Substitutions in a three-helix minibinder against a bacterial transcriptional regulator

The target is a bacterial transcriptional regulator, given here as a sequence that may be only one domain of it.

Target sequence: MNQNILFSDLQSWDNAKQAVNFPAQQGGALITCWVSLKWLQQHTSQPLVTEDDILAAFSANRFDLEELAEEQIEDEDFDNEGCIFIG

Starting binder, a 69-residue minibinder: SLEQRINRLVNFLMKDPNVASMSDEDLRAKIRELLKKPIDQGKITEEEFNEIADRTIAGIKEYLKELAQ

In silico complex, binder last:
Amino acid sequence: MNQNILFSDLQSWDNAKQAVNFPAQQGGALITCWVSLKWLQQHTSQPLVTEDDILAAFSANRFDLEELAEEQIEDEDFDNEGCIFIG
Amino acid sequence: SLEQRINRLVNFLMKDPNVASMSDEDLRAKIRELLKKPIDQGKITEEEFNEIADRTIAGIKEYLKELAQ
């Protein structure tokens, strides 16, 4: 599917999922994207202890994560909940 | 897609408060940095990079012009 994919500025940590939510839209439809703490820790040299640490690591990697999420959306690689998961 | 990548680059760079003060060479260097992974993987040729960079810079300048009216 080759429609415009747009990412909002929103980012939120979900403690139960151990992942950061960063929503996207494709053709006006909301797409929920997640990146795991594990992924963020693998791409950060310092331990991620606080929520602020985690969101800072997300922000530092946001462009790469949006590229990965876009690729998964184009590949229609959605999980059982209809979400994109990077982890 | 090429169009989506250009649009994401424009939107991403426009969030930088210093974007209006960046020269074309500064913008091109930043775009190369942002695309480092696909360039290193051989997914973007130098010719493709030049097209992406030129169109992204043009898009940024148009957006800045609209904001300045």

No laboratory measurements enter this account; the structures and the effects on binding are all computational predictions.

The first step makes three substitutions in the binder together: p.Ser1Gly in the leading loop, and p.Arg5Ala and p.Leu9Ala in helix 1. Note that this set is predicted to weaken affinity for the target, so the starting design remains the working design. Neither version is given a dependable placement on the target, so there are no contacts from which to explain the result. In general terms, alanine removes the charge of Arg5 and much of the greasy bulk of Leu9, but no share of the loss can be assigned to either.

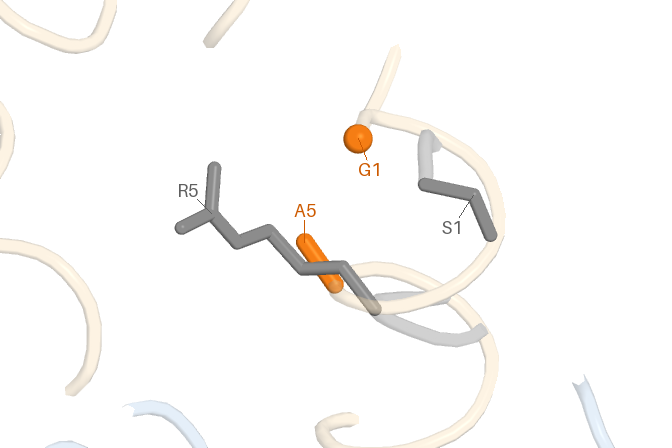
Binder substitutions p.Ser1Gly and p.Arg5Ala, with the old side chains in gray and the new ones in orange; no target residue lies close enough to be drawn. These views use one predicted model apiece and draw its polar contacts as dashes; some don't hold up in repeat predictions, and the text doesn't count them.

Consider p.Lys15Arg, a single substitution in helix 1. Relative to the working design, the predicted affinity is raised by a large margin, and the change is carried forward. The model now places the binder with confidence. Arg15 hydrogen-bonds to the backbone of target Ser8 and forms salt bridges with target Asp9 and Glu66, though it also sits near the like charge of target Arg62. Lysine is positive too, so charge alone cannot be the explanation; probably the larger head group of arginine is better able to serve several partners at once.

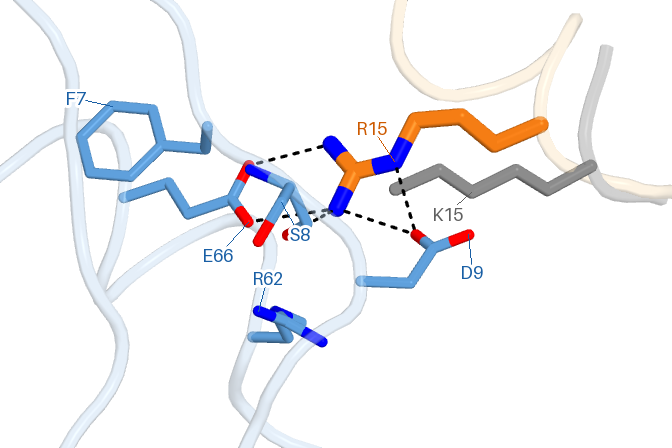
Binder substitution p.Lys15Arg beside target residues Phe7, Ser8, Asp9, Arg62 and Glu66.

The next step joins p.Arg5Tyr and p.Arg15Asn in helix 1 with p.Asp16Glu in the loop that follows. Our model suggests that the trio severely hinders recognition of the target, and it is set aside. In the working design, Arg5 makes a salt bridge with target Glu67, Arg15 holds the contacts just described, and Asp16 has no steady partner. The variant has no reliable pose. Two positive charges facing an acidic surface are lost together, which may be the cause, but the step cannot divide the blame.

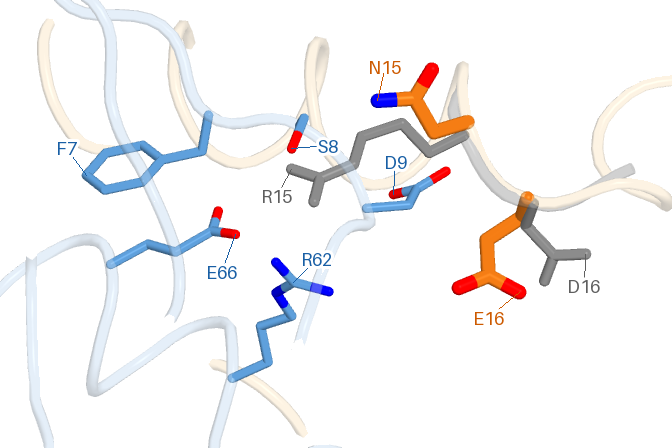
Binder substitutions p.Arg15Asn and p.Asp16Glu near target residues Phe7, Ser8, Asp9, Arg62 and Glu66.

Where p.Arg8Gln is made in helix 1, this binder's predicted affinity slips far below that of the working design, which stands unchanged. Arg8 packs against target Phe63 and Glu67 and forms salt bridges with target Glu67 and Glu70. With glutamine, the placement is no longer dependable. Glutamine is polar but uncharged, so it cannot replace those salt bridges, a likely reason for the loss.

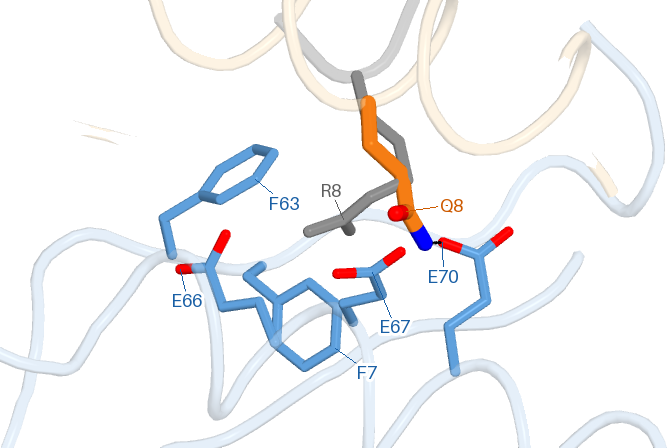
Binder substitution p.Arg8Gln near target residues Phe7, Phe63, Glu66, Glu67 and Glu70.

Carrying p.Lys37Arg in helix 2, the binder is predicted to be a stronger binder than the working design, and the substitution is kept. Lys37 makes only marginal contact with target His43 and Asp64. Arg37 forms a hydrogen bond to target Asn61 and a salt bridge with target Asp64. As at position 15, the positive charge is unchanged, and the gain probably comes from the larger, more versatile head group.

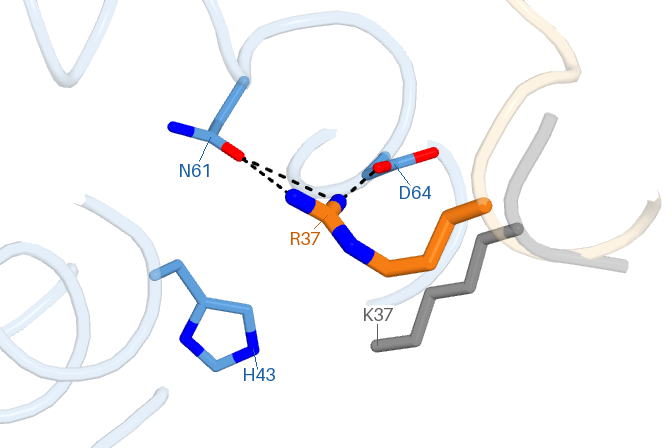
Binder substitution p.Lys37Arg near target residues His43, Asn61 and Asp64.

Three helix 1 substitutions follow together: p.Gln4Thr, p.Arg8Tyr and p.Phe12Gln. Note that they are predicted to weaken affinity for the target greatly, and none is retained. In the working design, Gln4 hydrogen-bonds to target Glu74, Arg8 packs on target Phe63, Glu67 and Glu70 with a salt bridge to Glu70, and Phe12 packs on target Arg62, Phe63 and Glu66. The variant has no trustworthy pose. Replacing a large aromatic with polar glutamine plausibly harms the packing around target Phe63, but the three effects are not separated.

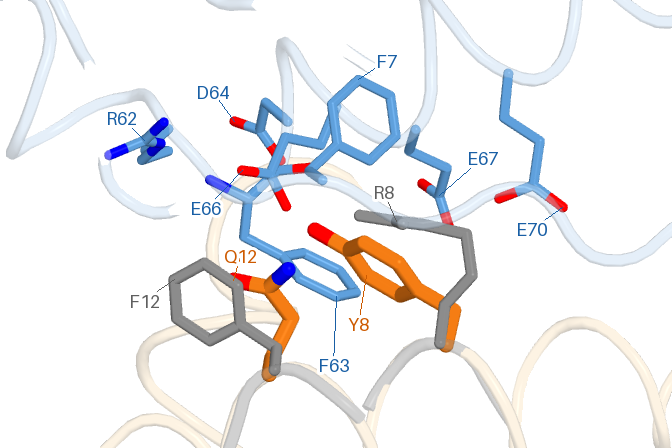
Binder substitutions p.Arg8Tyr and p.Phe12Gln near target residues Phe7, Arg62, Phe63, Asp64, Glu66, Glu67 and Glu70.

Consider p.Leu9Tyr and p.Phe12Ile in helix 1 with p.Leu35Phe in helix 2. Relative to the working design, the predicted affinity is lowered, again by a large margin, and the design is left as it was. Leu9 packs on target Phe63, Phe12 covers the same residue and its neighbors Arg62 and Glu66, and Leu35 just reaches Phe63. All three stay nonpolar or aromatic, yet the pose becomes unreliable. The fit around target Phe63 may be sensitive to size and shape as well as greasiness.

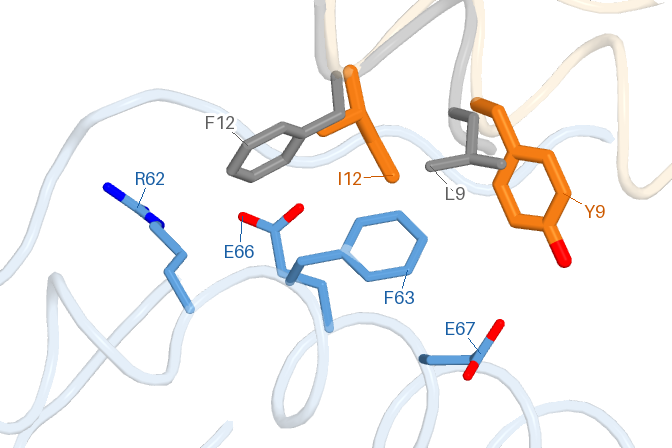
Binder substitutions p.Leu9Tyr and p.Phe12Ile near target residues Arg62, Phe63, Glu66 and Glu67.

The next step combines p.Gln4Val, p.Arg5Lys and p.Phe12Leu, all in helix 1. Our model suggests that the set strongly hinders recognition of the target, and it is not adopted. The hydrogen bond from Gln4 to target Glu74, the salt bridge from Arg5 to target Glu67 and the packing of Phe12 can no longer be placed with confidence. Valine cannot make the side-chain hydrogen bond that glutamine makes, and leucine lacks an aromatic ring; either could contribute. Lysine at least preserves the charge at position 5.

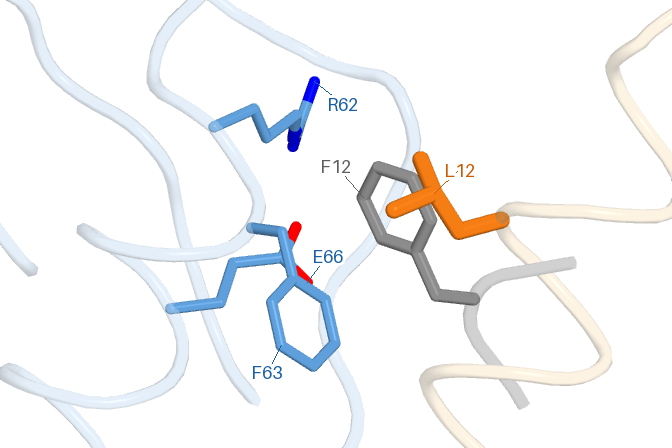
Binder substitution p.Phe12Leu near target residues Arg62, Phe63 and Glu66.

Where p.Phe12Trp and p.Arg15Trp in helix 1 are made with p.Arg37Tyr in helix 2, this binder's predicted affinity slips far down, and the working design is kept. Arg15, which by now also packs on target Phe7, and Arg37 both lose their positive charge to aromatic rings, and no dependable pose remains. The lost salt bridges to target Asp9, Glu66 and Asp64 are a reasonable suspect, though the contribution of the larger Trp12 is unknown.

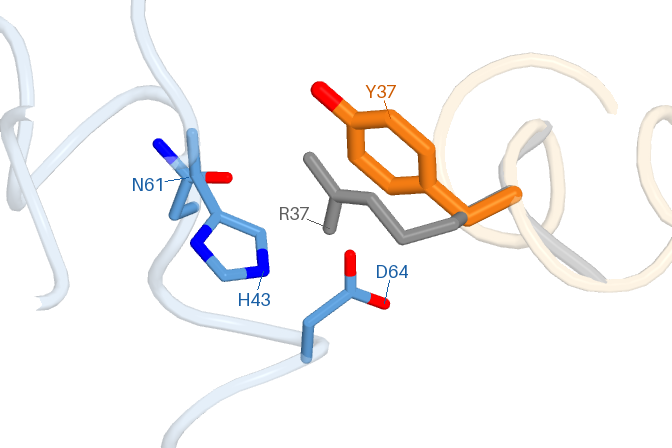
Binder substitution p.Arg37Tyr near target residues His43, Asn61 and Asp64.

Carrying p.Leu35Phe alone, the binder is predicted to be a much weaker binder than the working design, so Leu35 stays. This substitution appeared earlier in a trio; here it is isolated. Leu35 touches target Phe63 only lightly, and phenylalanine leaves the placement uncertain. The added ring may be too bulky for this spot, although so slight a contact does not fully explain so large a loss.

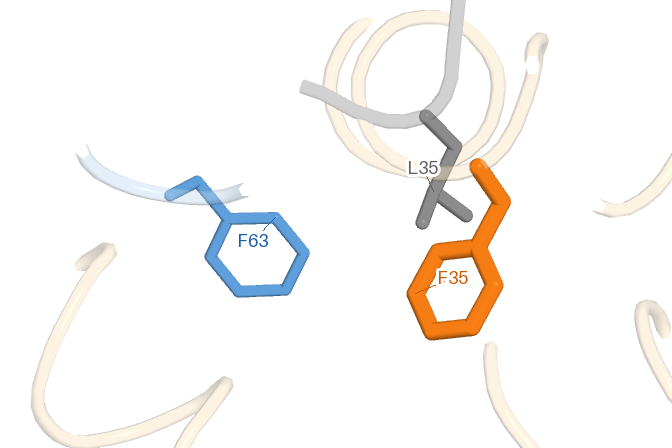
Binder substitution p.Leu35Phe near target residue Phe63.

Another helix 1 trio is p.Gln4Ser, p.Phe12His and p.Arg15Ser. Note that it is predicted to weaken affinity for the target greatly, and it is discarded. This time a pose can be read, and it has shifted. Ser4 only grazes target Asn4, Ile5 and Glu70, His12 keeps packing on target Phe63 but not on Arg62 or Glu66, and Ser15 has no steady contact. Binder Arg37 and Lys43 gain salt bridges with target Glu71, and Arg37 packs on target Leu68 but gives up its hydrogen bond to Asn61. The new contacts evidently do not compensate; the loss of charge at position 15 is one probable factor among the three.

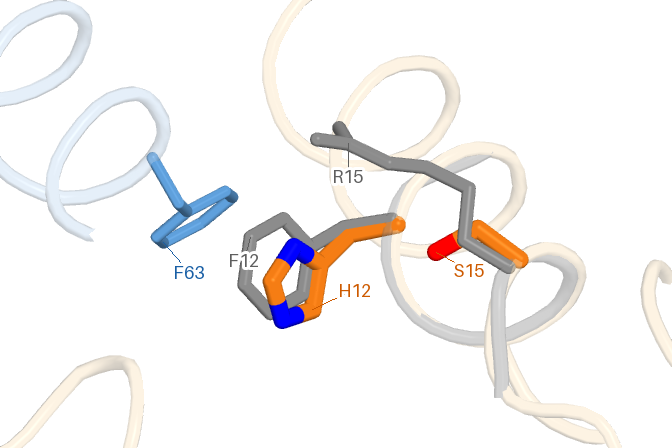
Binder substitutions p.Phe12His and p.Arg15Ser near target residue Phe63.

Consider p.Tyr63Trp in helix 3. Relative to the working design, the predicted affinity is neither raised nor lowered to any meaningful degree, and Tyr63 is retained. Neither the tyrosine nor the tryptophan has a steady contact with the target, so exchanging one aromatic for another here would be expected to matter little.

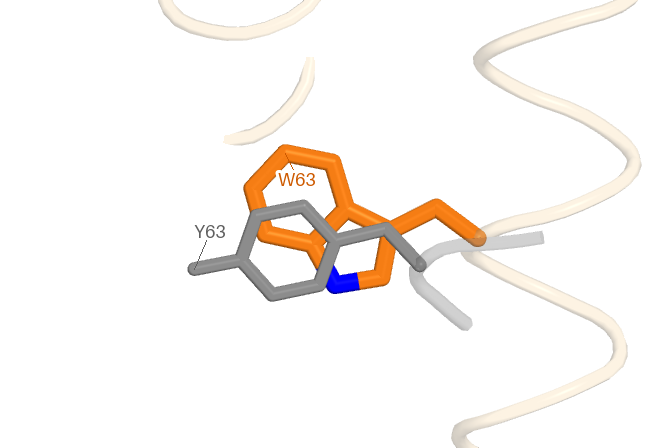
Binder substitution p.Tyr63Trp, with no target residue close enough to be drawn.

Our model suggests that p.Leu9Ala, now made alone in helix 1, greatly hinders recognition of the target; the leucine remains. Leu9 packs on target Phe63, whereas Ala9 scarcely meets it. The smaller side chain probably leaves the aromatic ring of Phe63 poorly covered.

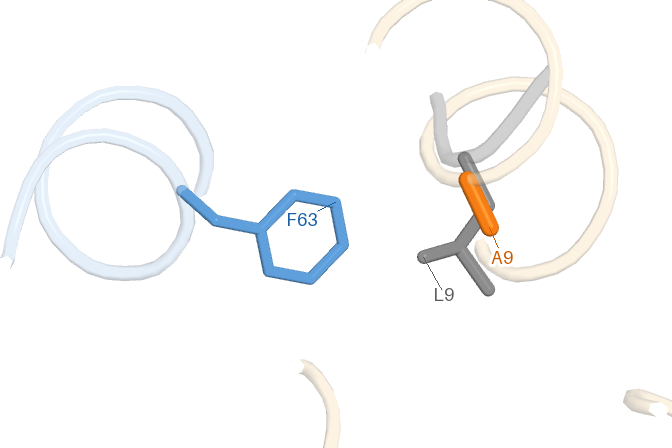
Binder substitution p.Leu9Ala near target residue Phe63.

Where p.Gln4Val, p.Arg5His and p.Phe12Leu are made together in helix 1, this binder's predicted affinity slips by a large margin, and the working design is unchanged. The set differs from an earlier one only in placing histidine rather than lysine at position 5, and again no reliable pose results. With the outcome alike for both residues, the shared changes at Gln4 and Phe12 may be responsible, though neither has been tested alone.

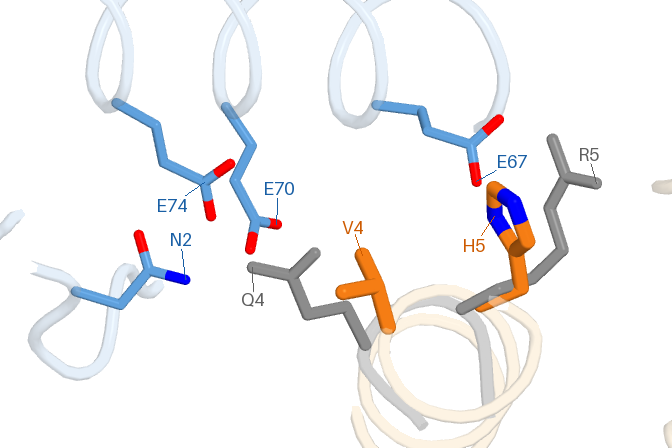
Binder substitutions p.Gln4Val and p.Arg5His near target residues Asn2, Glu67, Glu70 and Glu74.

The next step brings together p.Arg5Met and p.Arg8His in helix 1 and p.Pro38Lys in helix 2. Carrying these, the binder is predicted to be a stronger binder than the working design, and all three are carried forward. Met5 gives up the salt bridge with target Glu67 and hardly meets it. His8 packs on target Phe63, Glu66 and Glu67 and hydrogen-bonds to both glutamates, while losing the salt bridge with Glu70. Lys38, where proline had no steady contact, forms salt bridges with target Asp64 and Glu67. Arg15 also gains a hydrogen bond to the backbone of Phe7 and packing on Ser8 and Asp9. The new positive charge at 38 may offset the one lost at 5, but the credit belongs to the set.

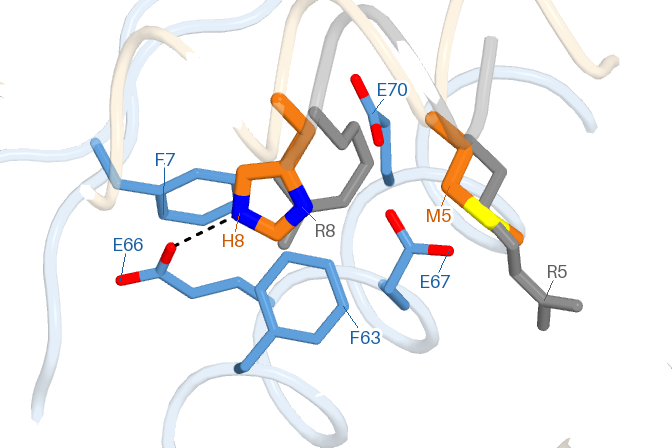
Binder substitutions p.Arg5Met and p.Arg8His near target residues Phe7, Phe63, Glu66, Glu67 and Glu70.

Position 9 is then tested alone with p.Leu9Tyr. Note that it is predicted to weaken affinity for the target greatly, and leucine is kept. Locally, Tyr9 seems well served: it packs on target Phe63 and Glu67 and hydrogen-bonds to Glu67. Elsewhere, His8 loses its hydrogen bond to Glu67, and Arg15 loses its packing on Ser8 and Asp9. The larger, polar side chain probably disturbs its neighbors more than it helps.

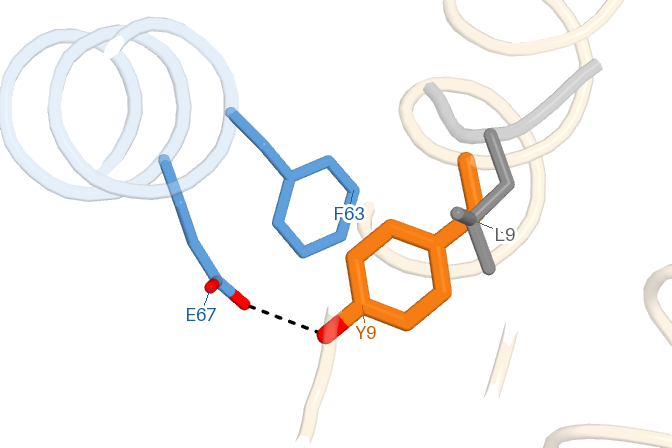
Binder substitution p.Leu9Tyr near target residues Phe63 and Glu67.

Consider p.His8Met in helix 1 with p.Arg37Val and p.Lys38Arg in helix 2. Relative to the working design, the predicted affinity is lowered sharply, and the set is dropped. The pose is no longer dependable. Methionine cannot supply the hydrogen bonds of His8, and valine cannot supply the salt bridge of Arg37 to target Asp64; both losses are plausible causes. Lys38Arg preserves charge, and its own effect is hidden.

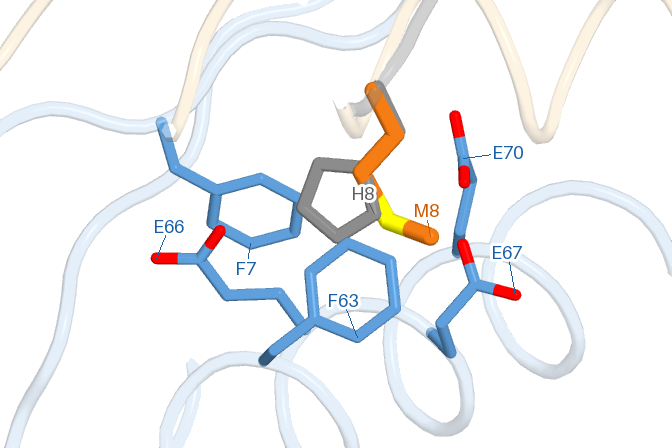
Binder substitution p.His8Met near target residues Phe7, Phe63, Glu66, Glu67 and Glu70.

Our model suggests that p.His8Phe, p.Phe12Ile and p.Arg37Tyr, made together, strongly hinder recognition of the target, and the working design stands. Phenylalanine could still pack at position 8 but cannot form the hydrogen bonds to target Glu66 and Glu67, and tyrosine at 37 has no positive charge for Asp64. With no reliable pose, these remain inferences about a combined loss.

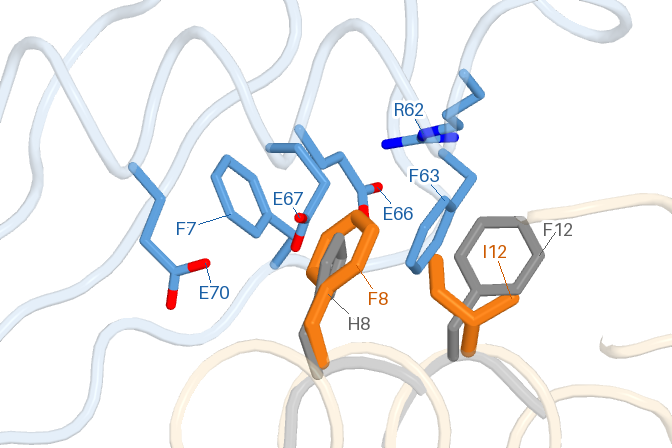
Binder substitutions p.His8Phe and p.Phe12Ile near target residues Phe7, Arg62, Phe63, Glu66, Glu67 and Glu70.

Where p.Arg15Asn in helix 1 is joined by p.Arg37Glu and p.Lys38His in helix 2, this binder's predicted affinity slips far down, and none of the three is kept. Again the placement is unreliable. Glu37 would bring negative charge to a place where Arg37 pairs with target Asp64, and Asn15 removes another positive charge, so repulsion and lost salt bridges are likely contributors in unknown proportion.

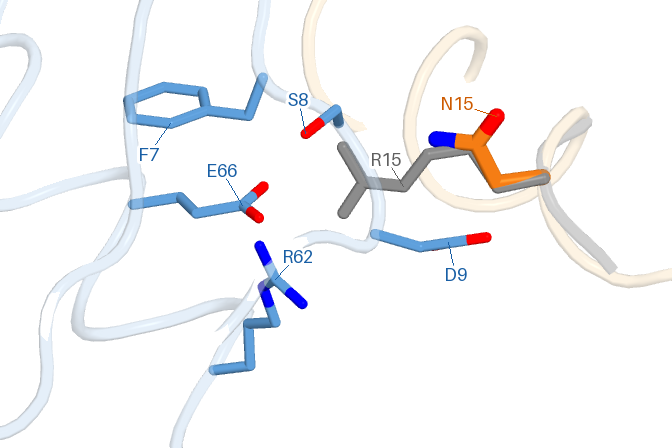
Binder substitution p.Arg15Asn near target residues Phe7, Ser8, Asp9, Arg62 and Glu66.

The best design overall is therefore the one reached with p.Arg5Met, p.Arg8His and p.Pro38Lys, added to p.Lys15Arg and p.Lys37Arg. It is predicted to bind far better than the starting design.

Final binder: SLEQMINHLVNFLMRDPNVASMSDEDLRAKIRELLKRKIDQGKITEEEFNEIADRTIAGIKEYLKELAQ

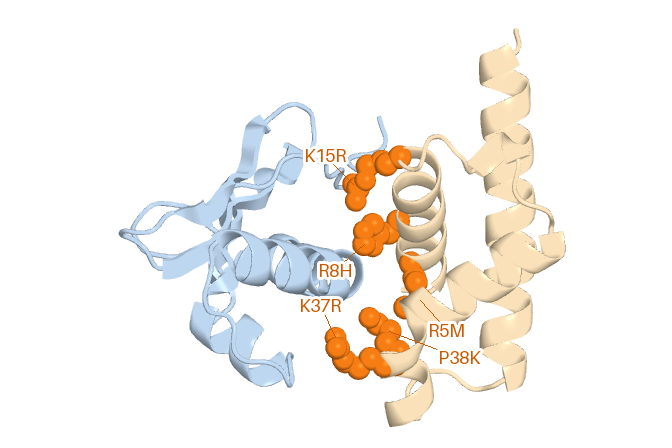
The whole final complex, with the target in pale blue, the binder in pale orange and the side chains that differ from the start as orange spheres.

What this target appears to want is a greasy center within a positively charged and polar rim. The center is target Phe63, covered by binder Leu9, Phe12, Leu34 and Leu35. The predictions favor leucine at 9, where alanine and tyrosine each fail alone, and leucine at 35, where phenylalanine fails alone. Phe12 is best kept, though its replacements were tried only in company.

Around that center the target is rich in acid. Arginine is favored over lysine at 15, to engage Asp9 and Glu66 along with the loop at Phe7 and Ser8, and at 37, to engage Asp64 and Asn61. Neutral or acidic replacements there came only in losing combinations. Position 8 needs a side chain that can both pack and bond to the glutamates: arginine serves, histidine serves in the best set, and glutamine alone does not. Lysine at 38 is promising for Asp64 and Glu67, and Gln4 is worth keeping for Glu74, but neither has been isolated. Position 5 can lose its charge in the right company, and position 63 tolerates a change of aromatic. The predictions advise against shrinking or enlarging the leucines around Phe63, and against giving up positive charge opposite the acidic residues without replacing it nearby.